Client: A leucine in a loop marks the binding site on my target, a cupin type-2 domain-containing protein from Pseudomonadota. The target sequence is: MAESLSKSTASAGDAATDASPTKFSHVRPQDTAFVDQGLRDFFLYRDLGIAEATGGKLLVQLVKANQPPEQGTGWHRHEAQFHVVLMLKGWARFMYEDKETLVATGDCVHQRPGITHFLFDYSPDMEYLEIVGPADFGTVGVEGPCAVPAVTPWPADRDAA

My starting minibinder, 86 residues long, is: MEEKVTILEVKLQNKFIDGKKVIKLSIKFKDENGEERELRYDLQEARKRIKEMLRKKSLEKMVGKKYKVYKKDGGYVFLISQLKKN

Co-folded model of the target and the binder:
Amino acid sequence: MAESLSKSTASAGDAATDASPTKFSHVRPQDTAFVDQGLRDFFLYRDLGIAEATGGKLLVQLVKANQPPEQGTGWHRHEAQFHVVLMLKGWARFMYEDKETLVATGDCVHQRPGITHFLFDYSPDMEYLEIVGPADFGTVGVEGPCAVPAVTPWPADRDAA
Amino acid sequence: MEEKVTILEVKLQNKFIDGKKVIKLSIKFKDENGEERELRYDLQEARKRIKEMLRKKSLEKMVGKKYKVYKKDGGYVFLISQLKKN
């Protein structure tokens, strides 16, 4: 039930008795960069300034492939209230519990709180937008319910054989 | 003195320190006496010490696996040379 949120919204439109400030922000491509110091060392991450602007309510970042899929993320869950993935380029293959899901360009996934998942395969050009609330969420490794399918090899850029 | 422990939990936590996002790693195991112990790292330090030990495997895959640790300076440290196999 979300009745308390609607009551706060109705009383003032001044929001939610949330003490953390939320500020306008506008982040252009030249204001940020992809970095290799995020959660997965086989991805690059580009922070879009929303955690700071919202006082930690949301983390919004771009995530892109950096190294080929070898062993993927492992089985895990997030301690988050909201987790949205919007695929901007390429594709990724996830296990969501015991079901494989192909997330292709234009697809949007809501990873419900606590869903056990495993990102195991992705294209070389994979890039997605990630929105998570709160920004200081946790990620917990877990045992998975099943085996994970084989990965797709990246195209080799080797001399002609 | 080495001992072999089973990993009970691996957790990665976003934190914001001085407006910067950092990621903290927590690894829990039981020691040989059955006592729960917790190791804490910045993720960058874990990548230097633990992921090289794991040959760049996901840290979450440690859960349920056995690893050698030893006591140092009142705490526990993973034995980096766990890759020495016969």

Consultant: All structures and outcomes here are model predictions, not experimental findings. That leucine, the target's Leu39, meets the binder's Leu12, Ile23 and Leu43. The binder's first strand runs along target residues 135 to 141, while a binder loop reaches Gln71 and Thr73. Each trial is compared with the parent sequence, the best design up to that point.

Client: The first trial is R47V. The binder's helical Arg47 hydrogen-bonds to the target's Gly38 backbone and lies against Asp41. What happens?

Consultant: The variant is predicted to bind more weakly. Val47 makes no lasting contact and the binder shifts, probably because valine is too short to reach that loop.

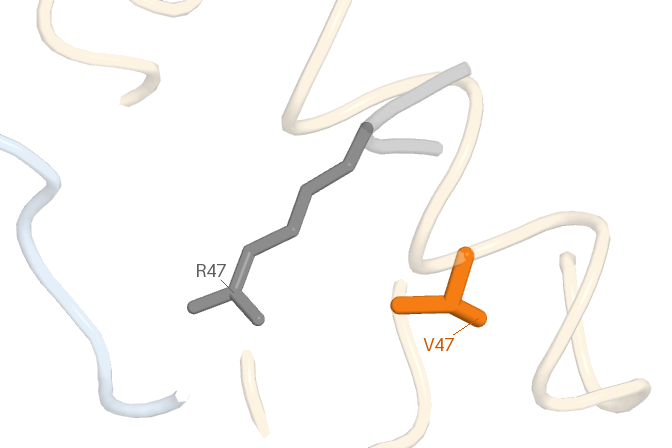
R47V, with the old binder laid onto the new pose and no target residue close enough to draw; close-ups show old side chains in gray, new ones in orange and target residues in blue. Dashes in these pictures mark polar contacts in a single prediction; only those that persist from model to model count as bonds in the text.

Client: What about E9W? Glu9, in the binder's first strand, only grazes the target's Val140.

Consultant: Expect a large reduction in affinity. Trp9 finds no stable partner, and the binder's Ile23, Gln44 and Arg47 each lose contact with part of the target. The bulky ring may disturb how the binder sits.

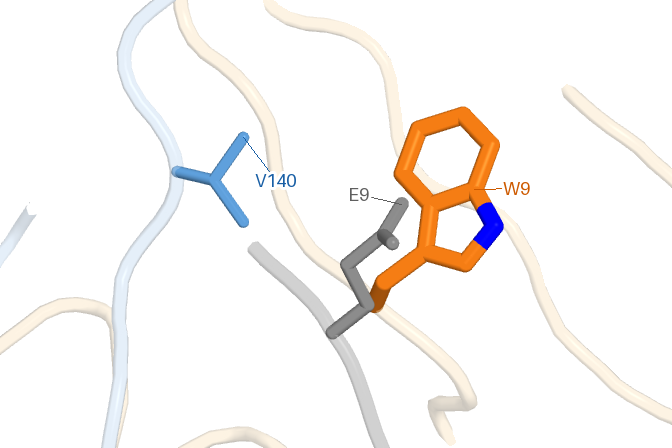
E9W beside the target's Val140.

Client: Next is Q13Y with R47Q. The binder's Gln13 hydrogen-bonds to the backbone of target residues Asp136 and Phe137, and Arg47 to that of Gly38.

Consultant: The pair is predicted to be strongly deleterious. No reliable binding arrangement emerges. Losing backbone-directed hydrogen bonds in separate regions could explain that, but neither substitution can be singled out.

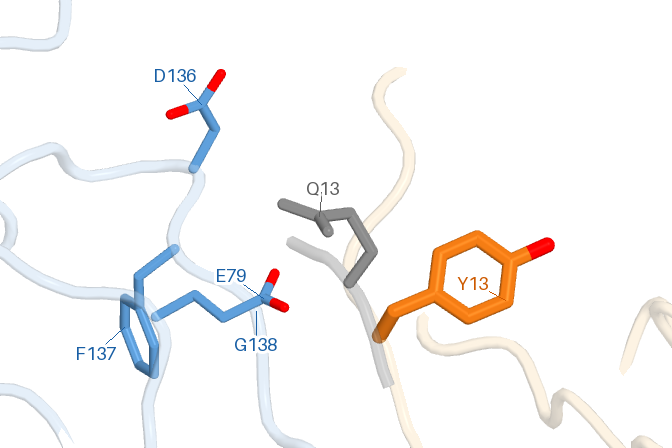
Q13Y near the target's Asp136 and Phe137, with the variant laid onto the earlier pose.

Client: Suppose Q13D comes with S58D. Besides Gln13's bonds, that involves the binder's loop residue Ser58, which rests against the target's Thr73 and bonds to its backbone.

Consultant: Predicted binding is far weaker, and the binder's placement is uncertain. Aspartate cannot ordinarily donate hydrogen bonds to backbone carbonyls, and at position 13 it might also repel the target's Asp136.

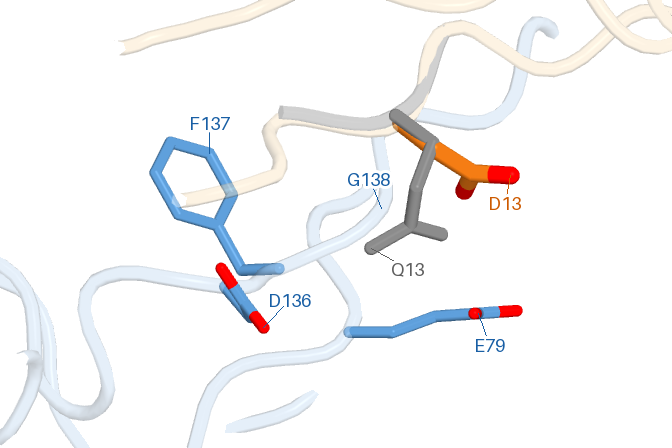
Q13D near the target's Glu79, Asp136 and Phe137.

Client: And V10I with F16I? The binder's Val10 pairs backbone to backbone with the target's Gly141, and Phe16 covers Ala51, Ala135 and Asp136.

Consultant: Together they are expected to reduce affinity. Ile10 keeps the backbone bond, while Ile16 only skims the two alanines. Losing the flat ring is the likelier cause, though it isn't tested alone.

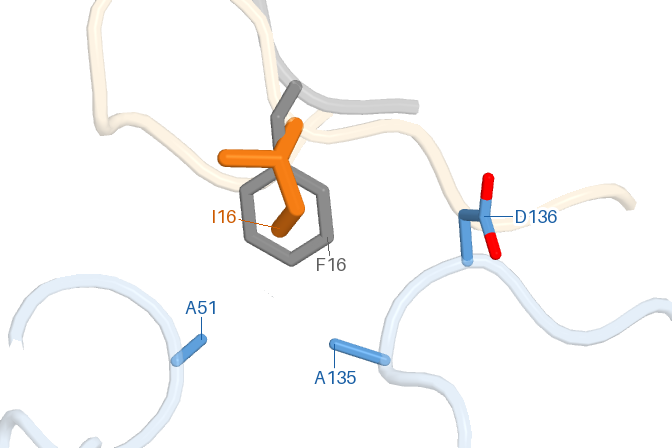
F16I beside the target's Ala51, Ala135 and Asp136.

Client: How does Q13M with F16E fare? Both original binder residues contact the target's Asp136.

Consultant: This variant is predicted to bind much more weakly, with no trustworthy model of the complex. Methionine lacks glutamine's hydrogen-bonding amide, and glutamate would put charge against alanines and an aspartate. Either could be responsible.

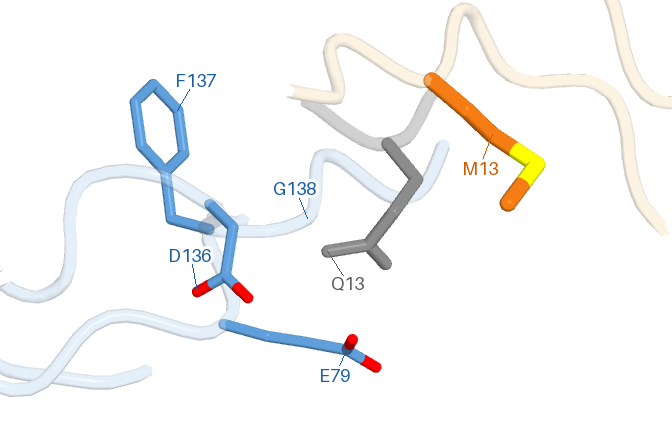
Q13M near the target's Asp136 and Phe137, with the variant laid onto the earlier pose.

Client: Take F16E with I23M instead. Phe16 covers that alanine patch, and Ile23, in the binder's second strand, sits against the target's Gly38 and Leu39.

Consultant: A steep drop in affinity is predicted, again without a dependable pose. Glu16 is common to this trial and the previous one, which casts suspicion on it, but flexible Met23 may contribute too.

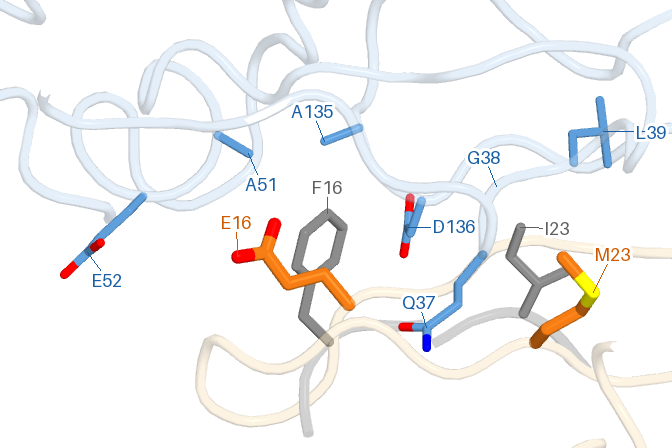
F16E and I23M with the target's Gly38, Leu39, Ala51 and Asp136, the variant laid onto the earlier pose.

Client: What of L12Y with V63L? The binder's Leu12 touches the target's Leu39 and pairs with the Thr139 backbone, while Val63, in a loop, touches Gly141.

Consultant: The variant is predicted to bind more tightly and becomes the parent sequence. Tyr12 preserves both interactions, and Leu63 reaches the target's Val142. The larger side chains may cover nonpolar surface better, though their separate shares are unknown.

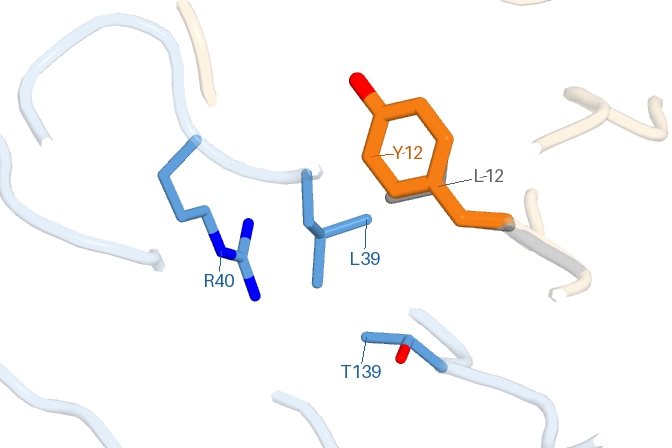
L12Y among the target's Leu39, Arg40 and Thr139.

Client: Now N14V. The binder's Asn14 lies against the target's Asp136 and Phe137, sharing a backbone bond with the latter.

Consultant: It is predicted to be neutral, so Asn14 stays. Val14 only brushes that stretch, but the binder's Lys15 gains a salt bridge to Asp136 and Leu43 settles against the target's Gly38 and Leu39. Gains and losses may cancel.

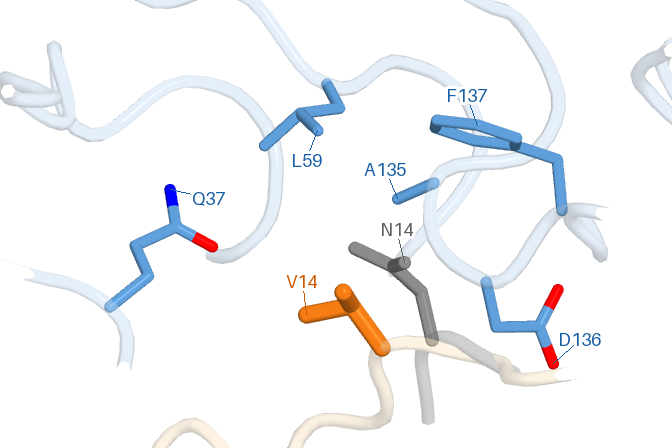
N14V near the target's Ala135, Asp136 and Phe137.

Client: How about E9I with F16H? In this parent, the binder's Glu9 touches the target's Val140 near the like-charged Glu79, and Phe16 contacts Ala51, Glu52, Gly55 and Gly56.

Consultant: Predicted affinity is about unchanged, and neither is kept. Ile9 grazes Val140, while His16 meets the target's Ala51 and Ala135 and hydrogen-bonds to Asp136. Histidine may stand in as another flat ring, although relieving Glu9's repulsion could mask a cost.

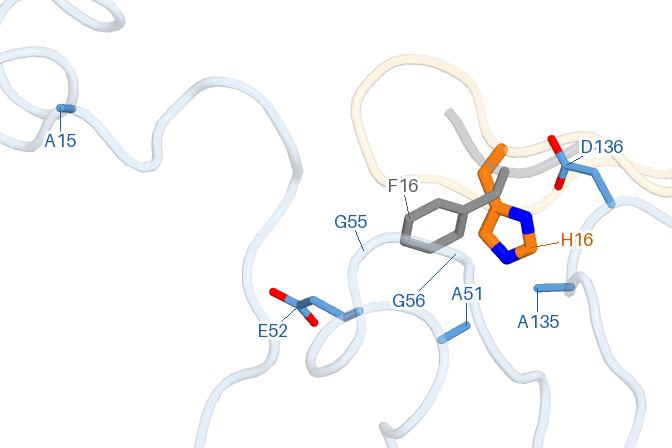
F16H among the target's Ala51, Glu52, Ala135 and Asp136.

Client: Then K21E with R47M? The binder's Lys21 touches the target's Leu59 and hydrogen-bonds to Gln61, while Arg47 bonds to the Gly38 backbone.

Consultant: The combination is predicted to be deleterious. Glu21 still touches Leu59 but loses the hydrogen bond, and Met47 has no persistent contact. Either loss might account for it.

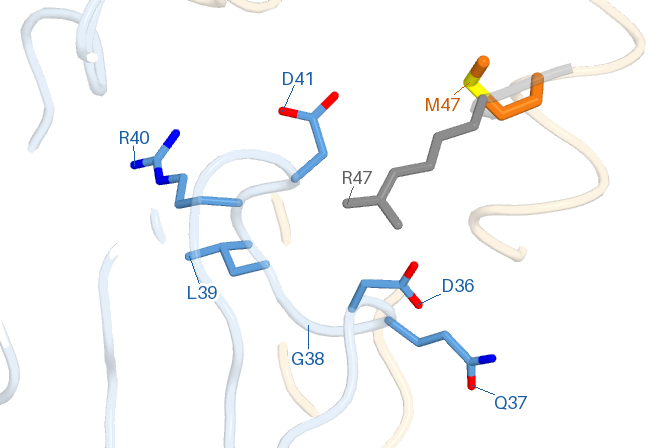
R47M beside the target's loop from Asp36 to Asp41.

Client: What does L43I do? Leu43, in the binder's helix, now just brushes the target's Gln37 and Gly38.

Consultant: No real change in affinity is expected, and the parent sequence stands. Ile43 rests against the target's Leu39, so either hydrophobic isomer seems to fit.

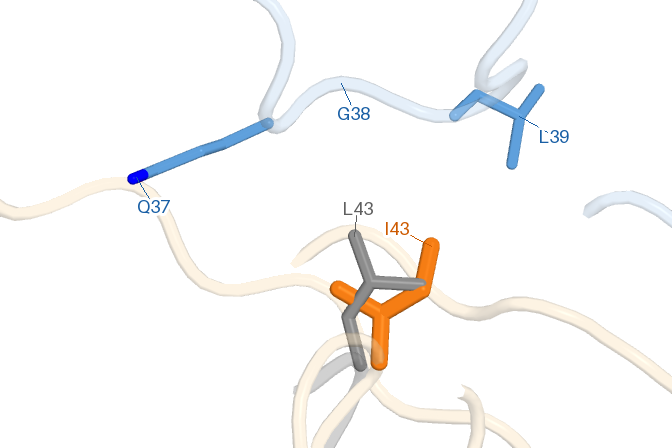
L43I near the target's Gln37, Gly38 and Leu39.

Client: And L25V? Leu25, in the binder's second strand, has no regular contact with the target.

Consultant: This substitution is expected to enhance affinity and joins the parent sequence. Val25 doesn't engage the target either, and contacts elsewhere are both gained and lost, so they offer no clear explanation. Valine's preference for strands might help the fold.

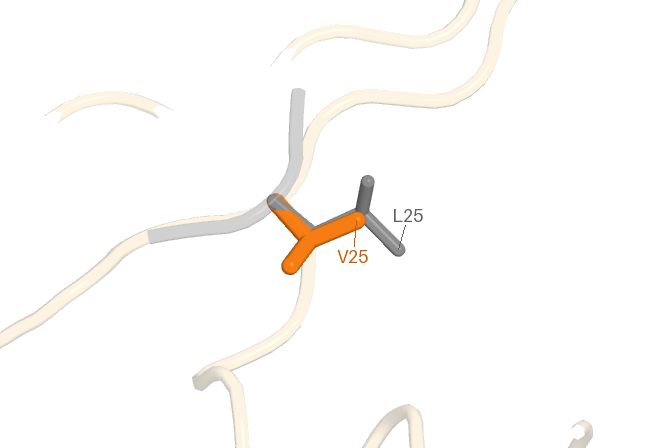
L25V, with no target residue close enough to draw.

Client: Consider R47T. The binder's Arg47 now bonds to the backbone of the target's Asp36, Gly38 and Leu39, and lies against Asp41.

Consultant: Weaker binding is predicted. Thr47 makes no sustained contact, although the binder's Arg55 picks up Asp36 and Gly38. Like valine, threonine is short and β-branched, which probably suits neither the reach nor the helix.

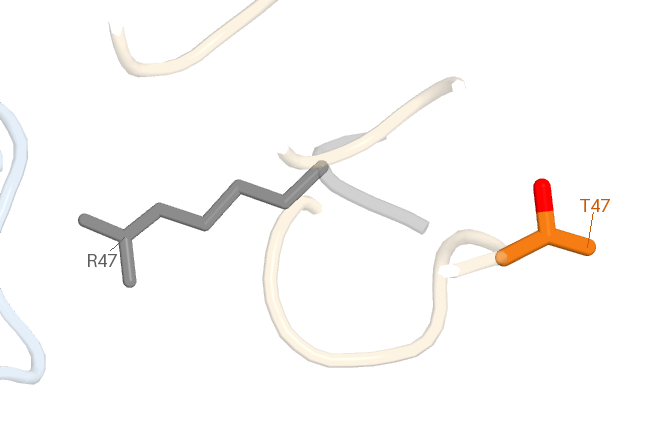
R47T, with the old binder laid onto the new pose and no target residue close enough to draw.

Client: What about R47M with K61M? Arg47 has those same contacts, and the binder's loop residue Lys61 hydrogen-bonds to the target's Gln71 and touches Gly74 and Phe118.

Consultant: The pair is predicted to be beneficial, and both enter the parent sequence. Met47 lightly touches the target's Leu39, and Met61 leans on Gln71. With hydrogen bonds lost, the contacts don't explain the gain. Partly burying the old charges may have carried a cost, but neither substitution is tested alone.

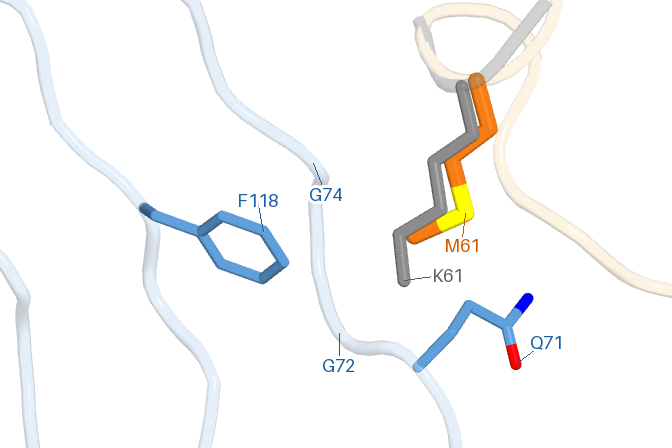
K61M among the target's Gln71, Gly74 and Phe118.

Client: How does K57Y go? Lys57, in the same binder loop, lies against the target's Gln71.

Consultant: It is expected to reduce affinity sharply. Tyr57 finds no lasting partner, and salt bridges from the binder's Lys51 and Glu60 to the target's Asp41 and Arg40 disappear. The ring may unsettle the loop and its surroundings.

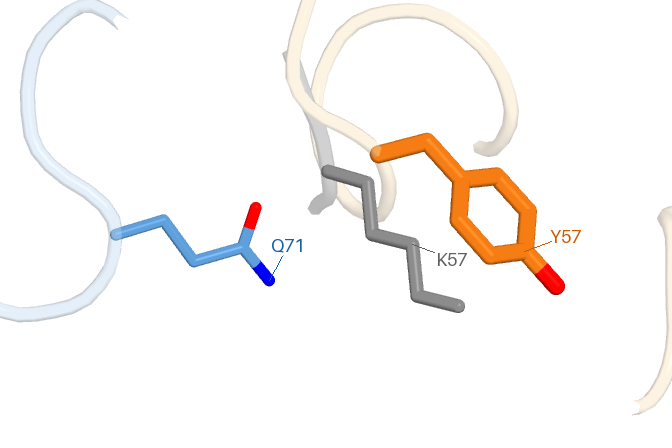
K57Y near the target's Gln71, with the old binder laid onto the new pose.

Client: And S58M with E60R? The binder's Ser58 bonds to the target's Gly72 backbone and touches Thr73. Glu60 forms a salt bridge with Arg40 and contacts His76 and Gly141.

Consultant: The variant is predicted to bind far more weakly. The binder shifts, Met58 loses hold, and Arg60 merely grazes the target's Gly74. Reversing the charge opposite Arg40 is a plausible cause, as is losing serine's hydroxyl.

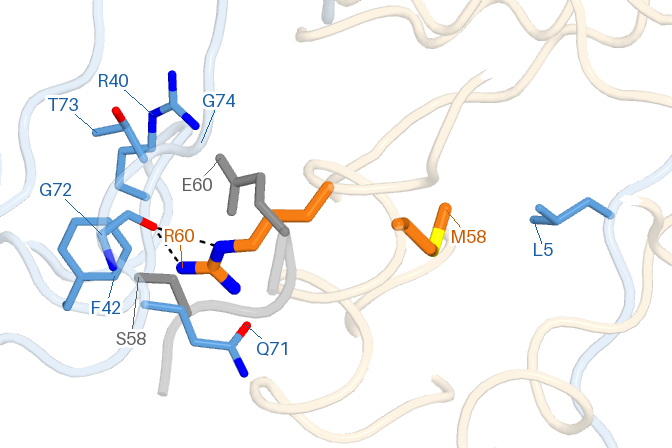
S58M and E60R near the target's Arg40, Gly72, Thr73 and Gly74.

Client: Which design is best overall?

Consultant: The one carrying L12Y, L25V, R47M, K61M and V63L. It is predicted to bind far more tightly than the start, with a confidently modelled interface. Its sequence is: MEEKVTILEVKYQNKFIDGKKVIKVSIKFKDENGEERELRYDLQEAMKRIKEMLRKKSLEMMLGKKYKVYKKDGGYVFLISQLKKN

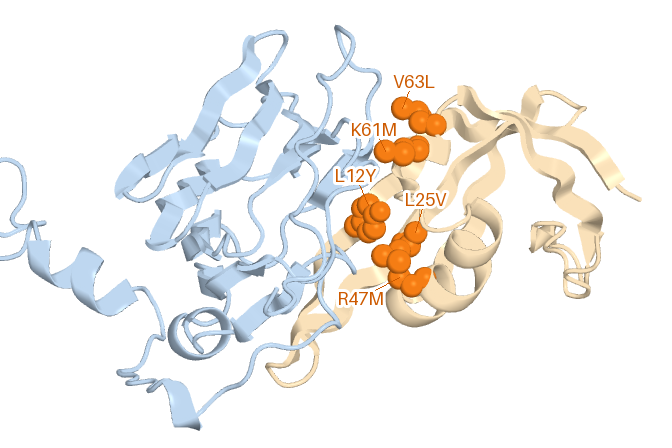
The whole final complex, with the target in pale blue, the binder in pale orange and side chains that differ from the start as orange spheres.

Client: So what does this target want from a binder?

Consultant: The predictions favor a strand whose positions 10, 12 and 14 pair with the backbone of the target's Gly141, Thr139 and Phe137. Along it, they favor Lys11 opposite Glu79, glutamine at 13 for backbone hydrogen bonds, and a flat ring at 16 over the target's Ala51 and Ala135. The binder's Tyr12, Ile23 and Leu43 give the target's Leu39 a hydrophobic surround, while Leu63 covers Val142 and valine suits position 25, away from the interface.

On the polar side, the favored binder keeps Lys21 for the target's Gln61, Lys51 for Asp41, Lys57 for Gln71, a small Ser58 for the Gly72 backbone, and Glu60 for Arg40. Methionines at 47 and 61 are favored as a pair.

The predictions argue against tryptophan at binder position 9, tyrosine at 57 and short branched residues at 47. Replacing Gln13 or Ser58, or introducing Glu16, Glu21 or Arg60, also looks unfavorable, though that evidence comes only from paired substitutions.